Refining a minibinder against a HIT family hydrolase

The starting design is a 67-residue helical minibinder that lays its first helix across a strand and the neighbouring helices of a HIT family hydrolase from Alteromonas mediterranea.

Target sequence: MFSLDSRLHNDTFFVCDLSLCRVLLMNDRQFPWLILVPMKNDIAEIIDLTEKEQITLLKESALASKAMMNLFSPLKLNVAALGNVVRQLHVHHVARFDTDCAWPKPVWGNQPTVAYETSDAQARVASIREWFEQNA

Starting design: SLFDMSNPEQAKGFINMLAYLQDKFGVEASDIDPENETEEILDALAEKYGPDAADALDEYLKEYGLK

Folding the sequences together gives this model.
């Protein structure tokens, strides 16, 4: 039975499940920010997945990247499997704009998060989920 | 009521629960009356979407300490 790390759960909103990955929206309204988590137990690094699963992860990351480009039209995406405290493998996809509050620095460790207002989070989650429903 | 929407953690819990039920079972937001008690919501989901939808909500509530 797959179990999401409680810190990932607490910091995000659920969006949808793909074949391999759970898709989460980071609770920071300053950046459109998806996190993909392979729904397998005991996966800390990409090499803990089988080769077929690694290929699936890349395809789902590409699909999430297409969602991000379509919905948010960012200047760049930042894609990273970065995290020391949360051992569970999770892959960030962050839409970046030259007007965003962290540009040109990475968003990690740069400034405090700013939570979504409830209605804004709900609307963004629905918009992203609907894109995946239509395109996955 | 099942959720206190003025509490940020409970509001987030509601958003997550609804998104999960929509993704897995096609549940519409209008099918959940936040003024109802937990059992009324579970019964309504079981009636309209089947017992698996009600079981999923029940498991979600237990996992996050809402029940």
């Amino acid at each position: 039975m797959f179990s999401l790390d409680s810190r990932l759960h607490n910091d995000t909103f659920f969006v949808c499940d793909l074949s391999l990955c759970r898709v989460l929206l980071m609770n920071d309204r300053q950046f459109p920010w998806l996190i993909l988590v392979p729904m397998k137990n005991d996966i800390a690094e990409i090499i803990d997945l089988t080769e077929k699963e690694q290929i699936t992860l890349l395809k789902e990351s590409a699909l999430a990247s297409k969602a991000m480009m379509n919905l948010f039209s960012p200047l760049k995406l930042n894609v990273a499997a970065l995290g020391n405290v949360v051992r569970q493998l999770h892959v960030h996809h962050v839409a970046r704009f030259d007007t965003d509050c962290a540009w040109p620095k990475p968003v990690w460790g740069n400034q405090p998060t700013v939570a979504y207002e409830t209605s804004d989070a709900q609307a963004r989650v629905a918009s992203i989920r609907e894109w995946f429903e239509q395109n996955a | 009521s099942l959720f206190d929407m003025s509490n940020p953690e409970q509001a987030k819990g509601f958003i997550n629960m609804l998104a999960y039920l929509q993704d897995k079972f096609g549940v519409e937001a209008s099918d959940i009356d936040p003024e109802n008690e937990t059992e009324e919501i579970l019964d309504a989901l079981a009636e309209k979407y089947g017992p698996d939808a009600a079981d999923a909500l029940d498991e979600y509530l237990k996992e996050y300490g809402l029940k």

All structures and binding outcomes here are predictions, with no experimental measurements behind them.

Along the binder's first helix, Lys12, Asn16 and Asp23 hydrogen-bond to the target's backbone. Binder Ile15 rests against target Phe13, Thr118 and Gln122, while binder Ala19 and Tyr20 cover target Phe14. Further along, binder Gln22 meets target Arg129, and binder Lys24 forms a salt bridge with target Asp17. From the binder's third helix, Tyr64 reaches target His9. This design is the first lead.

1. For the K12L variant, the interface is predicted to bind far worse. Binder Lys12 hydrogen-bonds to the backbone of target His9 and Thr12 and lies against Asn10 and Phe13. Leucine offers hydrocarbon but no side-chain donor, which may explain why the candidate cannot be placed reliably on the target. The starting design remains the current lead.

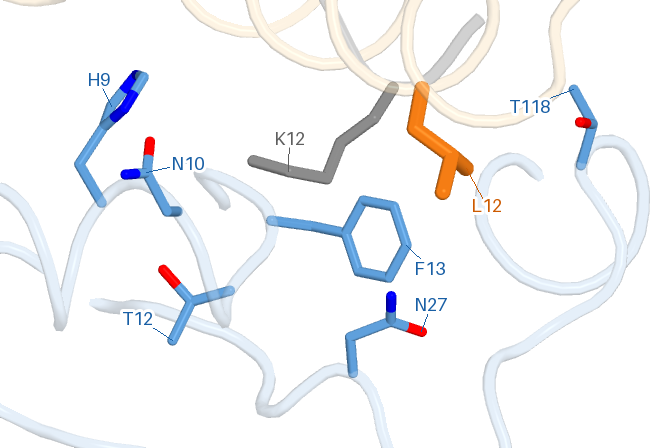
K12L is shown with the old side chain in gray, the new one in orange, and target residues including His9, Asn10, Thr12 and Phe13 in blue. Each close-up shows one of several predicted models, with close polar atoms joined by dashes; the text counts only contacts that most of the models share.

2. The computed binding call for K12Q/Y64N is a loss. Glutamine is shorter than lysine and uncharged, and asparagine probably cannot reach target His9 as binder Tyr64 does. No dependable pose emerges, and the effects of the two changes cannot be separated. Neither is kept.

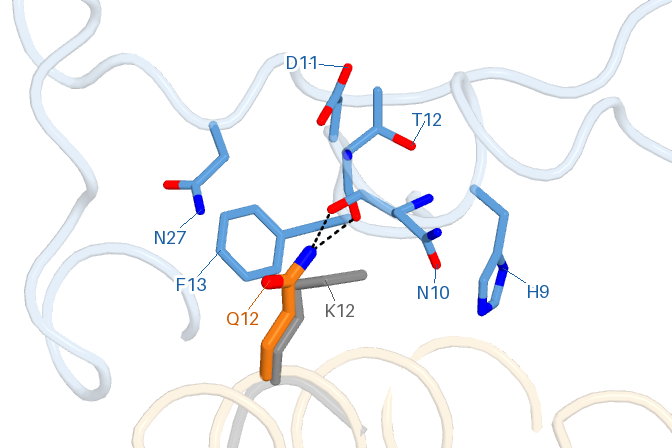
K12Q is shown beside target His9, Asn10, Thr12 and Phe13.

3. In the N16M/D23L variant, the binder's modelled hold on the target is much weaker. In the current lead, Asn16 and Asp23 hydrogen-bond to the backbone of target Phe14 and Asp17, respectively. Nonpolar replacements would leave those backbone groups without their partners, a plausible reason why the binding mode becomes uncertain. The pair is discarded.

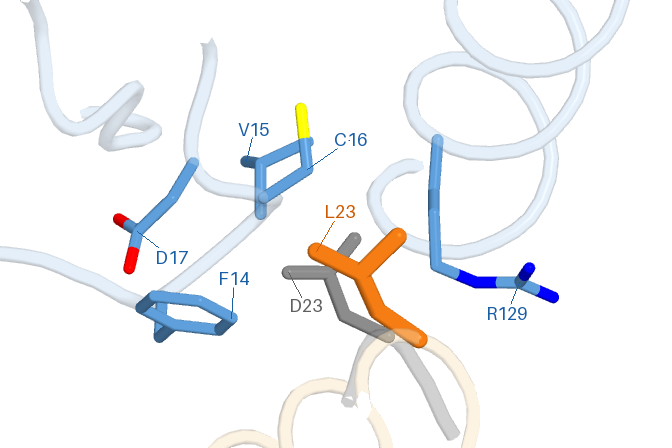
D23L, with the variant laid onto the earlier design's pose, is shown near target Phe14, Cys16, Asp17 and Arg129.

4. With M5S/Y20E, predicted binding drops sharply. Binder Met5, in a loop, only grazes target Thr118, whereas binder Tyr20 leans on target Phe14. A carboxylate is a poor substitute for a ring beside phenylalanine, although either change could be responsible. The candidate has no well-defined placement and is set aside.

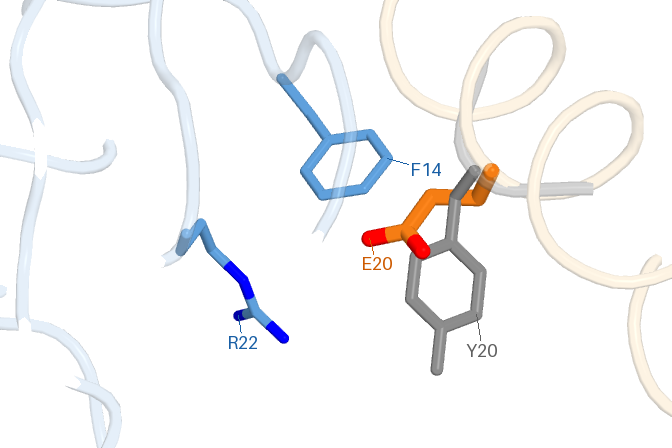
Y20E is shown with target Phe14 and Arg22.

5. As a result of I41V, predicted affinity is gained. Neither side chain at this site in the binder's second helix makes lasting contact with the target. Elsewhere, binder Lys12 adds a hydrogen bond to the backbone of target Asn10, and binder Asp23 loses its packing against target Phe14. The smaller valine may act indirectly, by altering how the helices settle. This candidate becomes the current lead.

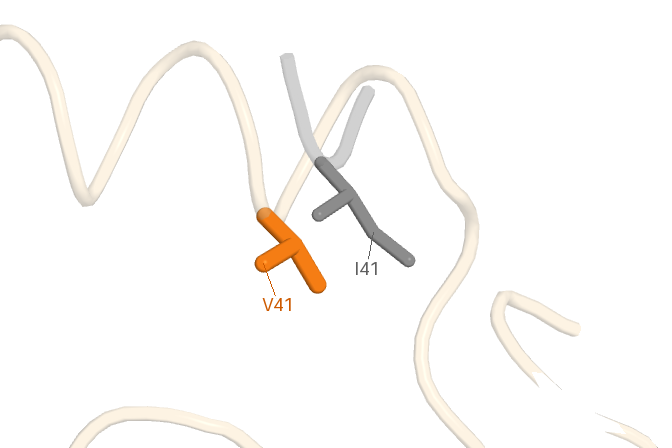
I41V is shown with no target residue close enough to draw.

6. N16Q is a probable impairment to binding, and a large one. Binder Asn16 both touches target Phe14 and hydrogen-bonds to its backbone. Glutamine carries the same amide one methylene further out, yet yields no trustworthy pose, which suggests that reach matters here as well as polarity. Asn16 stays.

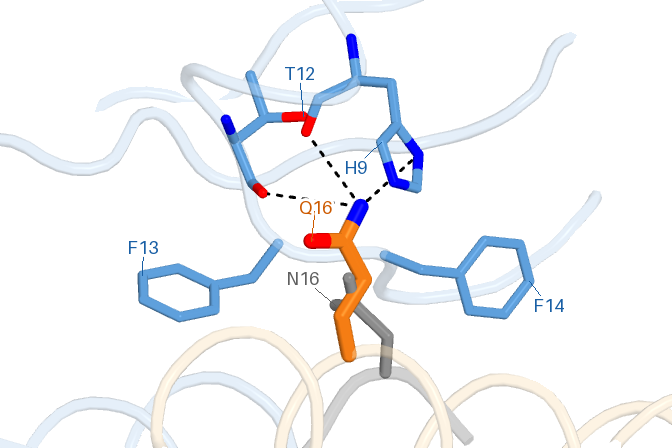
N16Q is shown among target His9, Thr12, Phe13 and Phe14.

7. For the A19M variant, the interface is expected to bind much worse. The methyl group of binder Ala19 sits against target Phe14. With methionine the binder finds no convincing position, perhaps because the longer side chain props the helix away from the target. Alanine is retained.

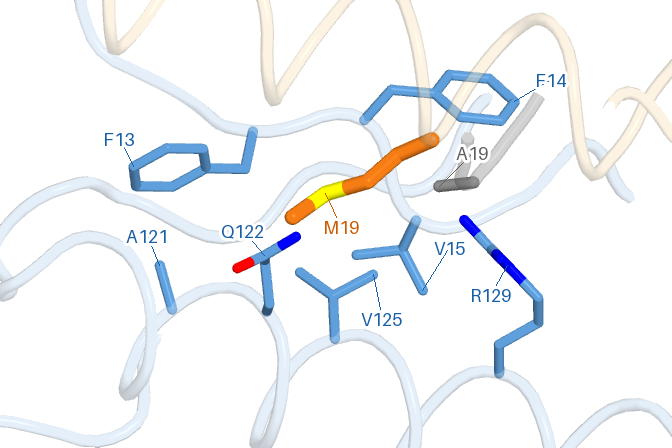
A19M is shown with target residues including Phe14, Val15, Gln122 and Val125.

8. The modelled binding call for K24N/E37M is a heavy loss. Neutral asparagine cannot reproduce the salt bridge from binder Lys24 to target Asp17, while binder Glu37 lies in a loop without persistent target contact. The missing charge pair is the more obvious suspect, but the pose is unresolved and neither change is tested alone. Both are dropped.

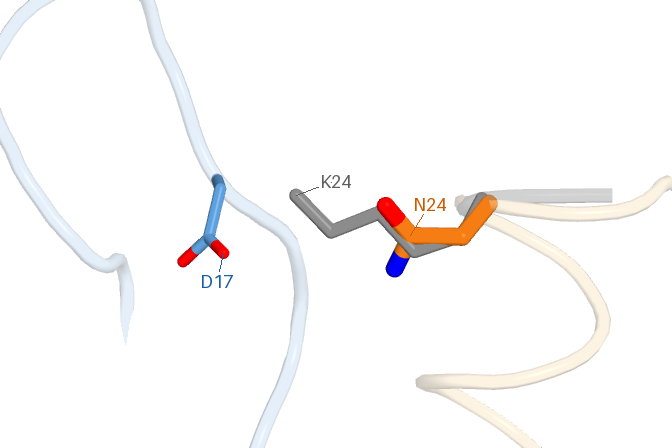
K24N is shown next to target Asp17.

9. In the I32L variant, the binder's predicted hold is stronger. This binder loop position has no stable target contact before or after the change, and binder Tyr64 loses its packing against target His9. The contacts do not explain the gain. The candidate, carrying I32L/I41V, becomes the current lead.

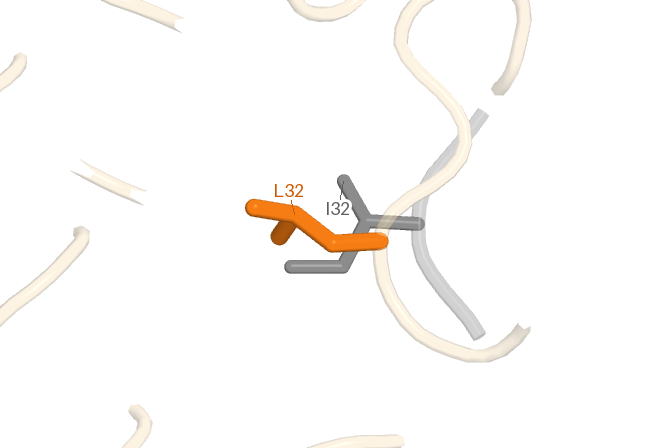
I32L is shown with no target residue within drawing range.

10. With D23F, computed binding falls steeply. The new ring lies against target Phe14, Cys16, Asp17 and Arg129, and further packing appears elsewhere. However, the hydrogen bond to the Asp17 backbone disappears, and binder Gln22 loses touch with target Arg129. Aspartate's bond seems to be worth more than the added surface, despite the like charge of Asp17 nearby. The current lead stands.

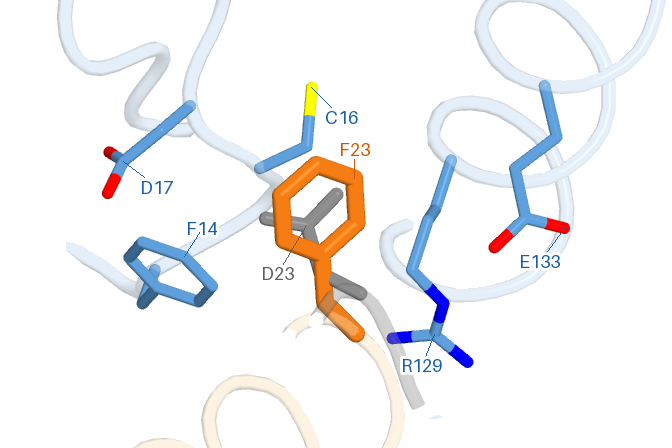
D23F is shown with target Phe14, Cys16, Asp17, Arg129 and Glu133.

11. As a result of Q22W/Y64T, much predicted affinity is lost. Binder Gln22 rests on target Arg129, and tryptophan extends that contact to Ala126 and Glu130. At binder position 64, threonine gives up a glancing contact with target His9. These contacts offer no clear cause for so large a loss, and neither change is carried forward.

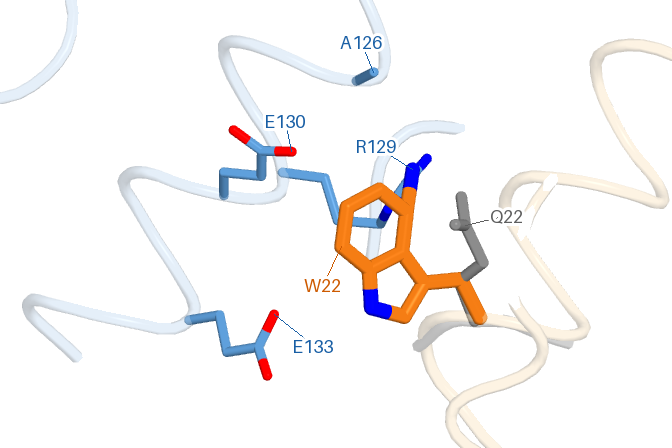
Q22W is shown beside target Ala126, Arg129, Glu130 and Glu133.

12. K12R/A19R is predicted to be a severe impairment. Arginine preserves the charge of binder Lys12, but its broad tip may not fit the backbone of target His9, Asn10 and Thr12. At binder position 19, it puts bulk and charge where a methyl group meets target Phe14. Either could account for the lack of a reliable pose, and the pair is rejected.

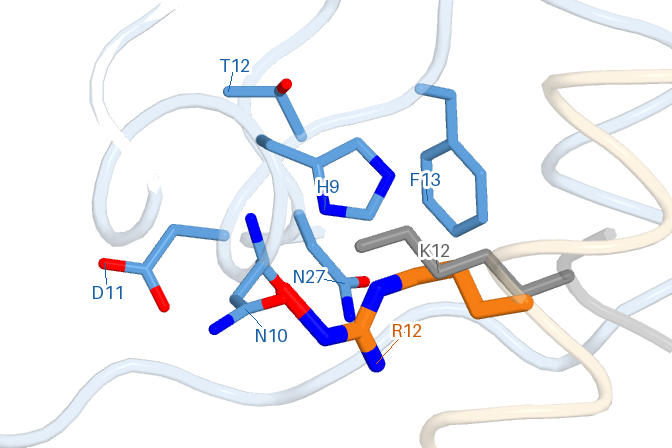
K12R is shown near target His9, Asn10, Thr12 and Phe13.

13. For the Q10L/E59H variant, the modelled interface binds far worse. These positions, in the binder's first and third helices, make no sustained target contact in either form, and binder Ala11 even gains packing against target Thr118. The contacts leave the loss unexplained, though an effect on the binder's fold or charge is possible. The current lead is unchanged.

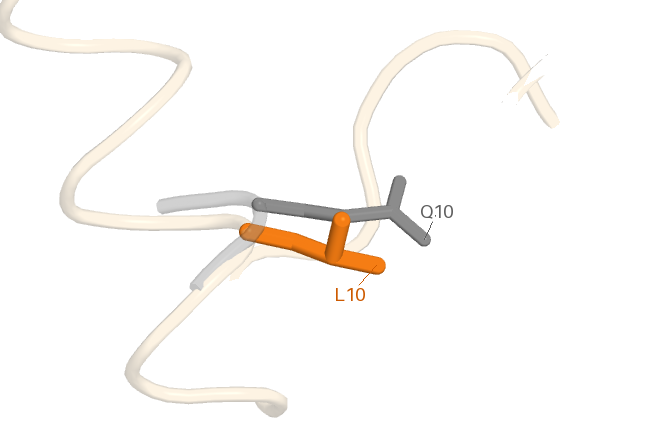
Q10L is shown without target residues, none being close enough to draw.

14. The predicted binding call for L18P is a large loss. Binder Leu18 only brushes target Gln122, so little direct contact is at stake. Proline, however, lacks a backbone amide hydrogen and probably distorts the helix that carries the interface. The candidate has no credible bound arrangement and is discarded.

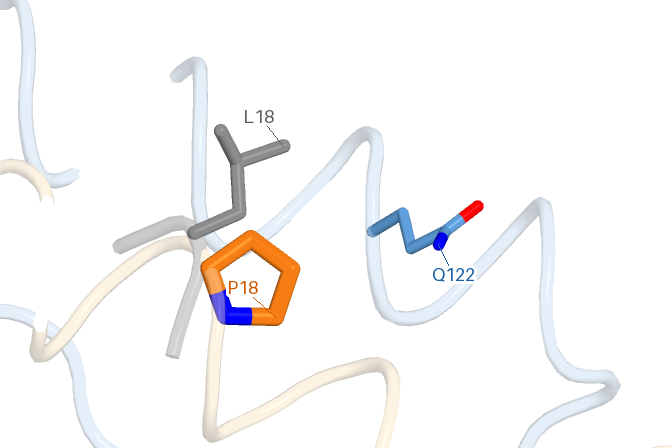
L18P is shown with target Gln122.

15. In the Y60F variant, the binder's computed hold is essentially unchanged. Neither ring at this position in the binder's third helix engages the target steadily, so the hydroxyl appears dispensable. The current lead stays as it is.

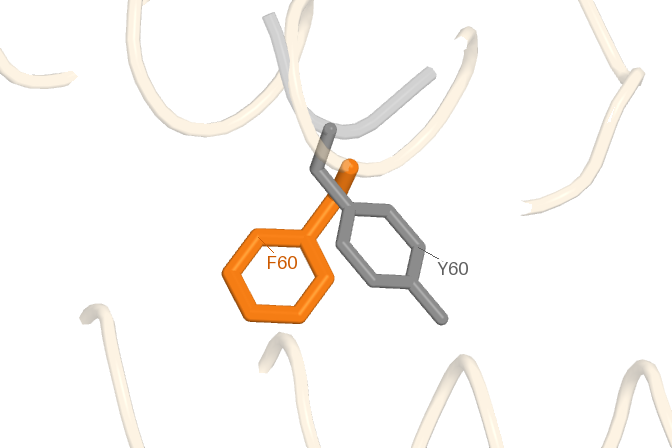
Y60F is shown with no target residue near enough to include.

16. With N16Y, expected binding drops a long way. Tyrosine lies against target His9 and Phe14 but forfeits asparagine's hydrogen bond to the Phe14 backbone. Binder Tyr64 regains packing against target His9, while binder Lys12 loses its bond to the backbone of target Asn10. Extra packing again seems a poor exchange for backbone hydrogen bonds, and Asn16 is kept.

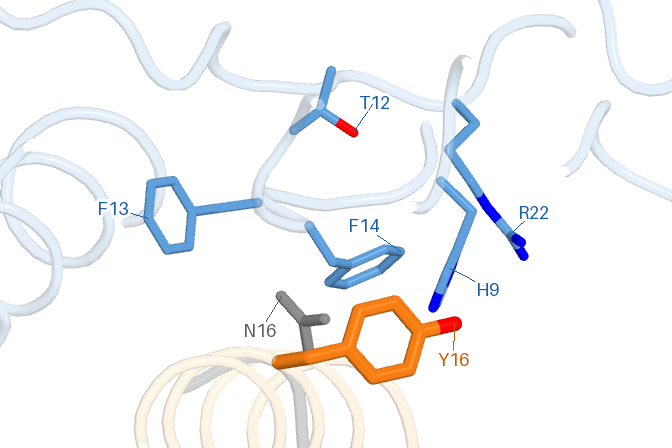
N16Y is shown among target His9, Thr12, Phe13, Phe14 and Arg22.

17. As a result of L18E/Y60F, modelled affinity is gained. Where binder Leu18 scarcely reaches target Gln122, glutamate forms a hydrogen bond with it, a natural pairing of carboxylate and amide. Binder Phe60 still has no regular target contact. Because Y60F alone makes no evident difference to the same lead, L18E is the likely source of the gain. Both changes are carried forward.

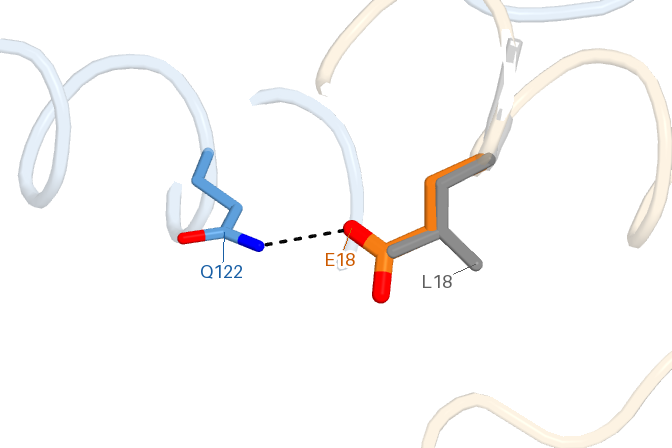
L18E is shown beside target Gln122.

The best design overall is candidate 17, which carries L18E/I32L/I41V/Y60F. It is predicted to bind far better than the starting design, and its interface is modelled with confidence.

Final design: SLFDMSNPEQAKGFINMEAYLQDKFGVEASDLDPENETEEVLDALAEKYGPDAADALDEFLKEYGLK

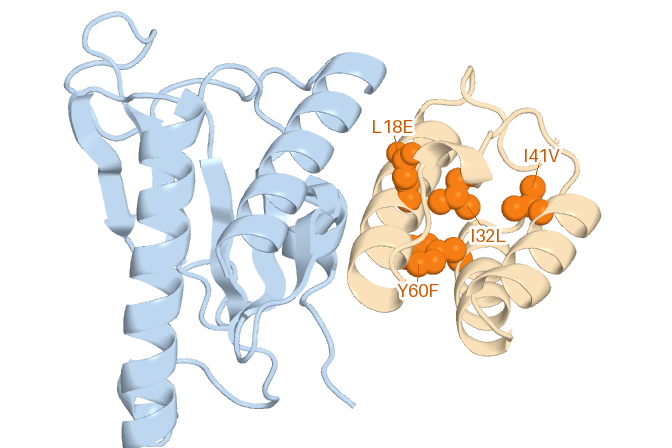
The whole final complex is shown with the target in pale blue, the binder in pale orange, and the side chains that differ from the start as orange spheres.

Against this target, the predictions favor a helix that presents polar side chains of the proper length to the exposed backbone between target His9 and Asp17. On the binder, that means lysine at 12, asparagine at 16 and aspartate at 23, with lysine at 24 to pair with target Asp17. Binder Ile15, a small Ala19 and an aromatic Tyr20 cover target Phe13 and Phe14. Toward the adjacent target helix, a hydrogen-bonding glutamate at binder position 18 suits target Gln122, while binder Ala11 and Gln22 rest on target Thr118 and Arg129, respectively.

The predictions disfavor trading hydrogen bonds to the target's backbone for hydrophobic bulk, lengthening the side chains at binder positions 16 and 19, and putting proline in the contact helix. Away from the interface, they favor the conservative changes to leucine at 32 and valine at 41, but the Q10L/E59H result warns that a position without target contacts is not necessarily free to vary.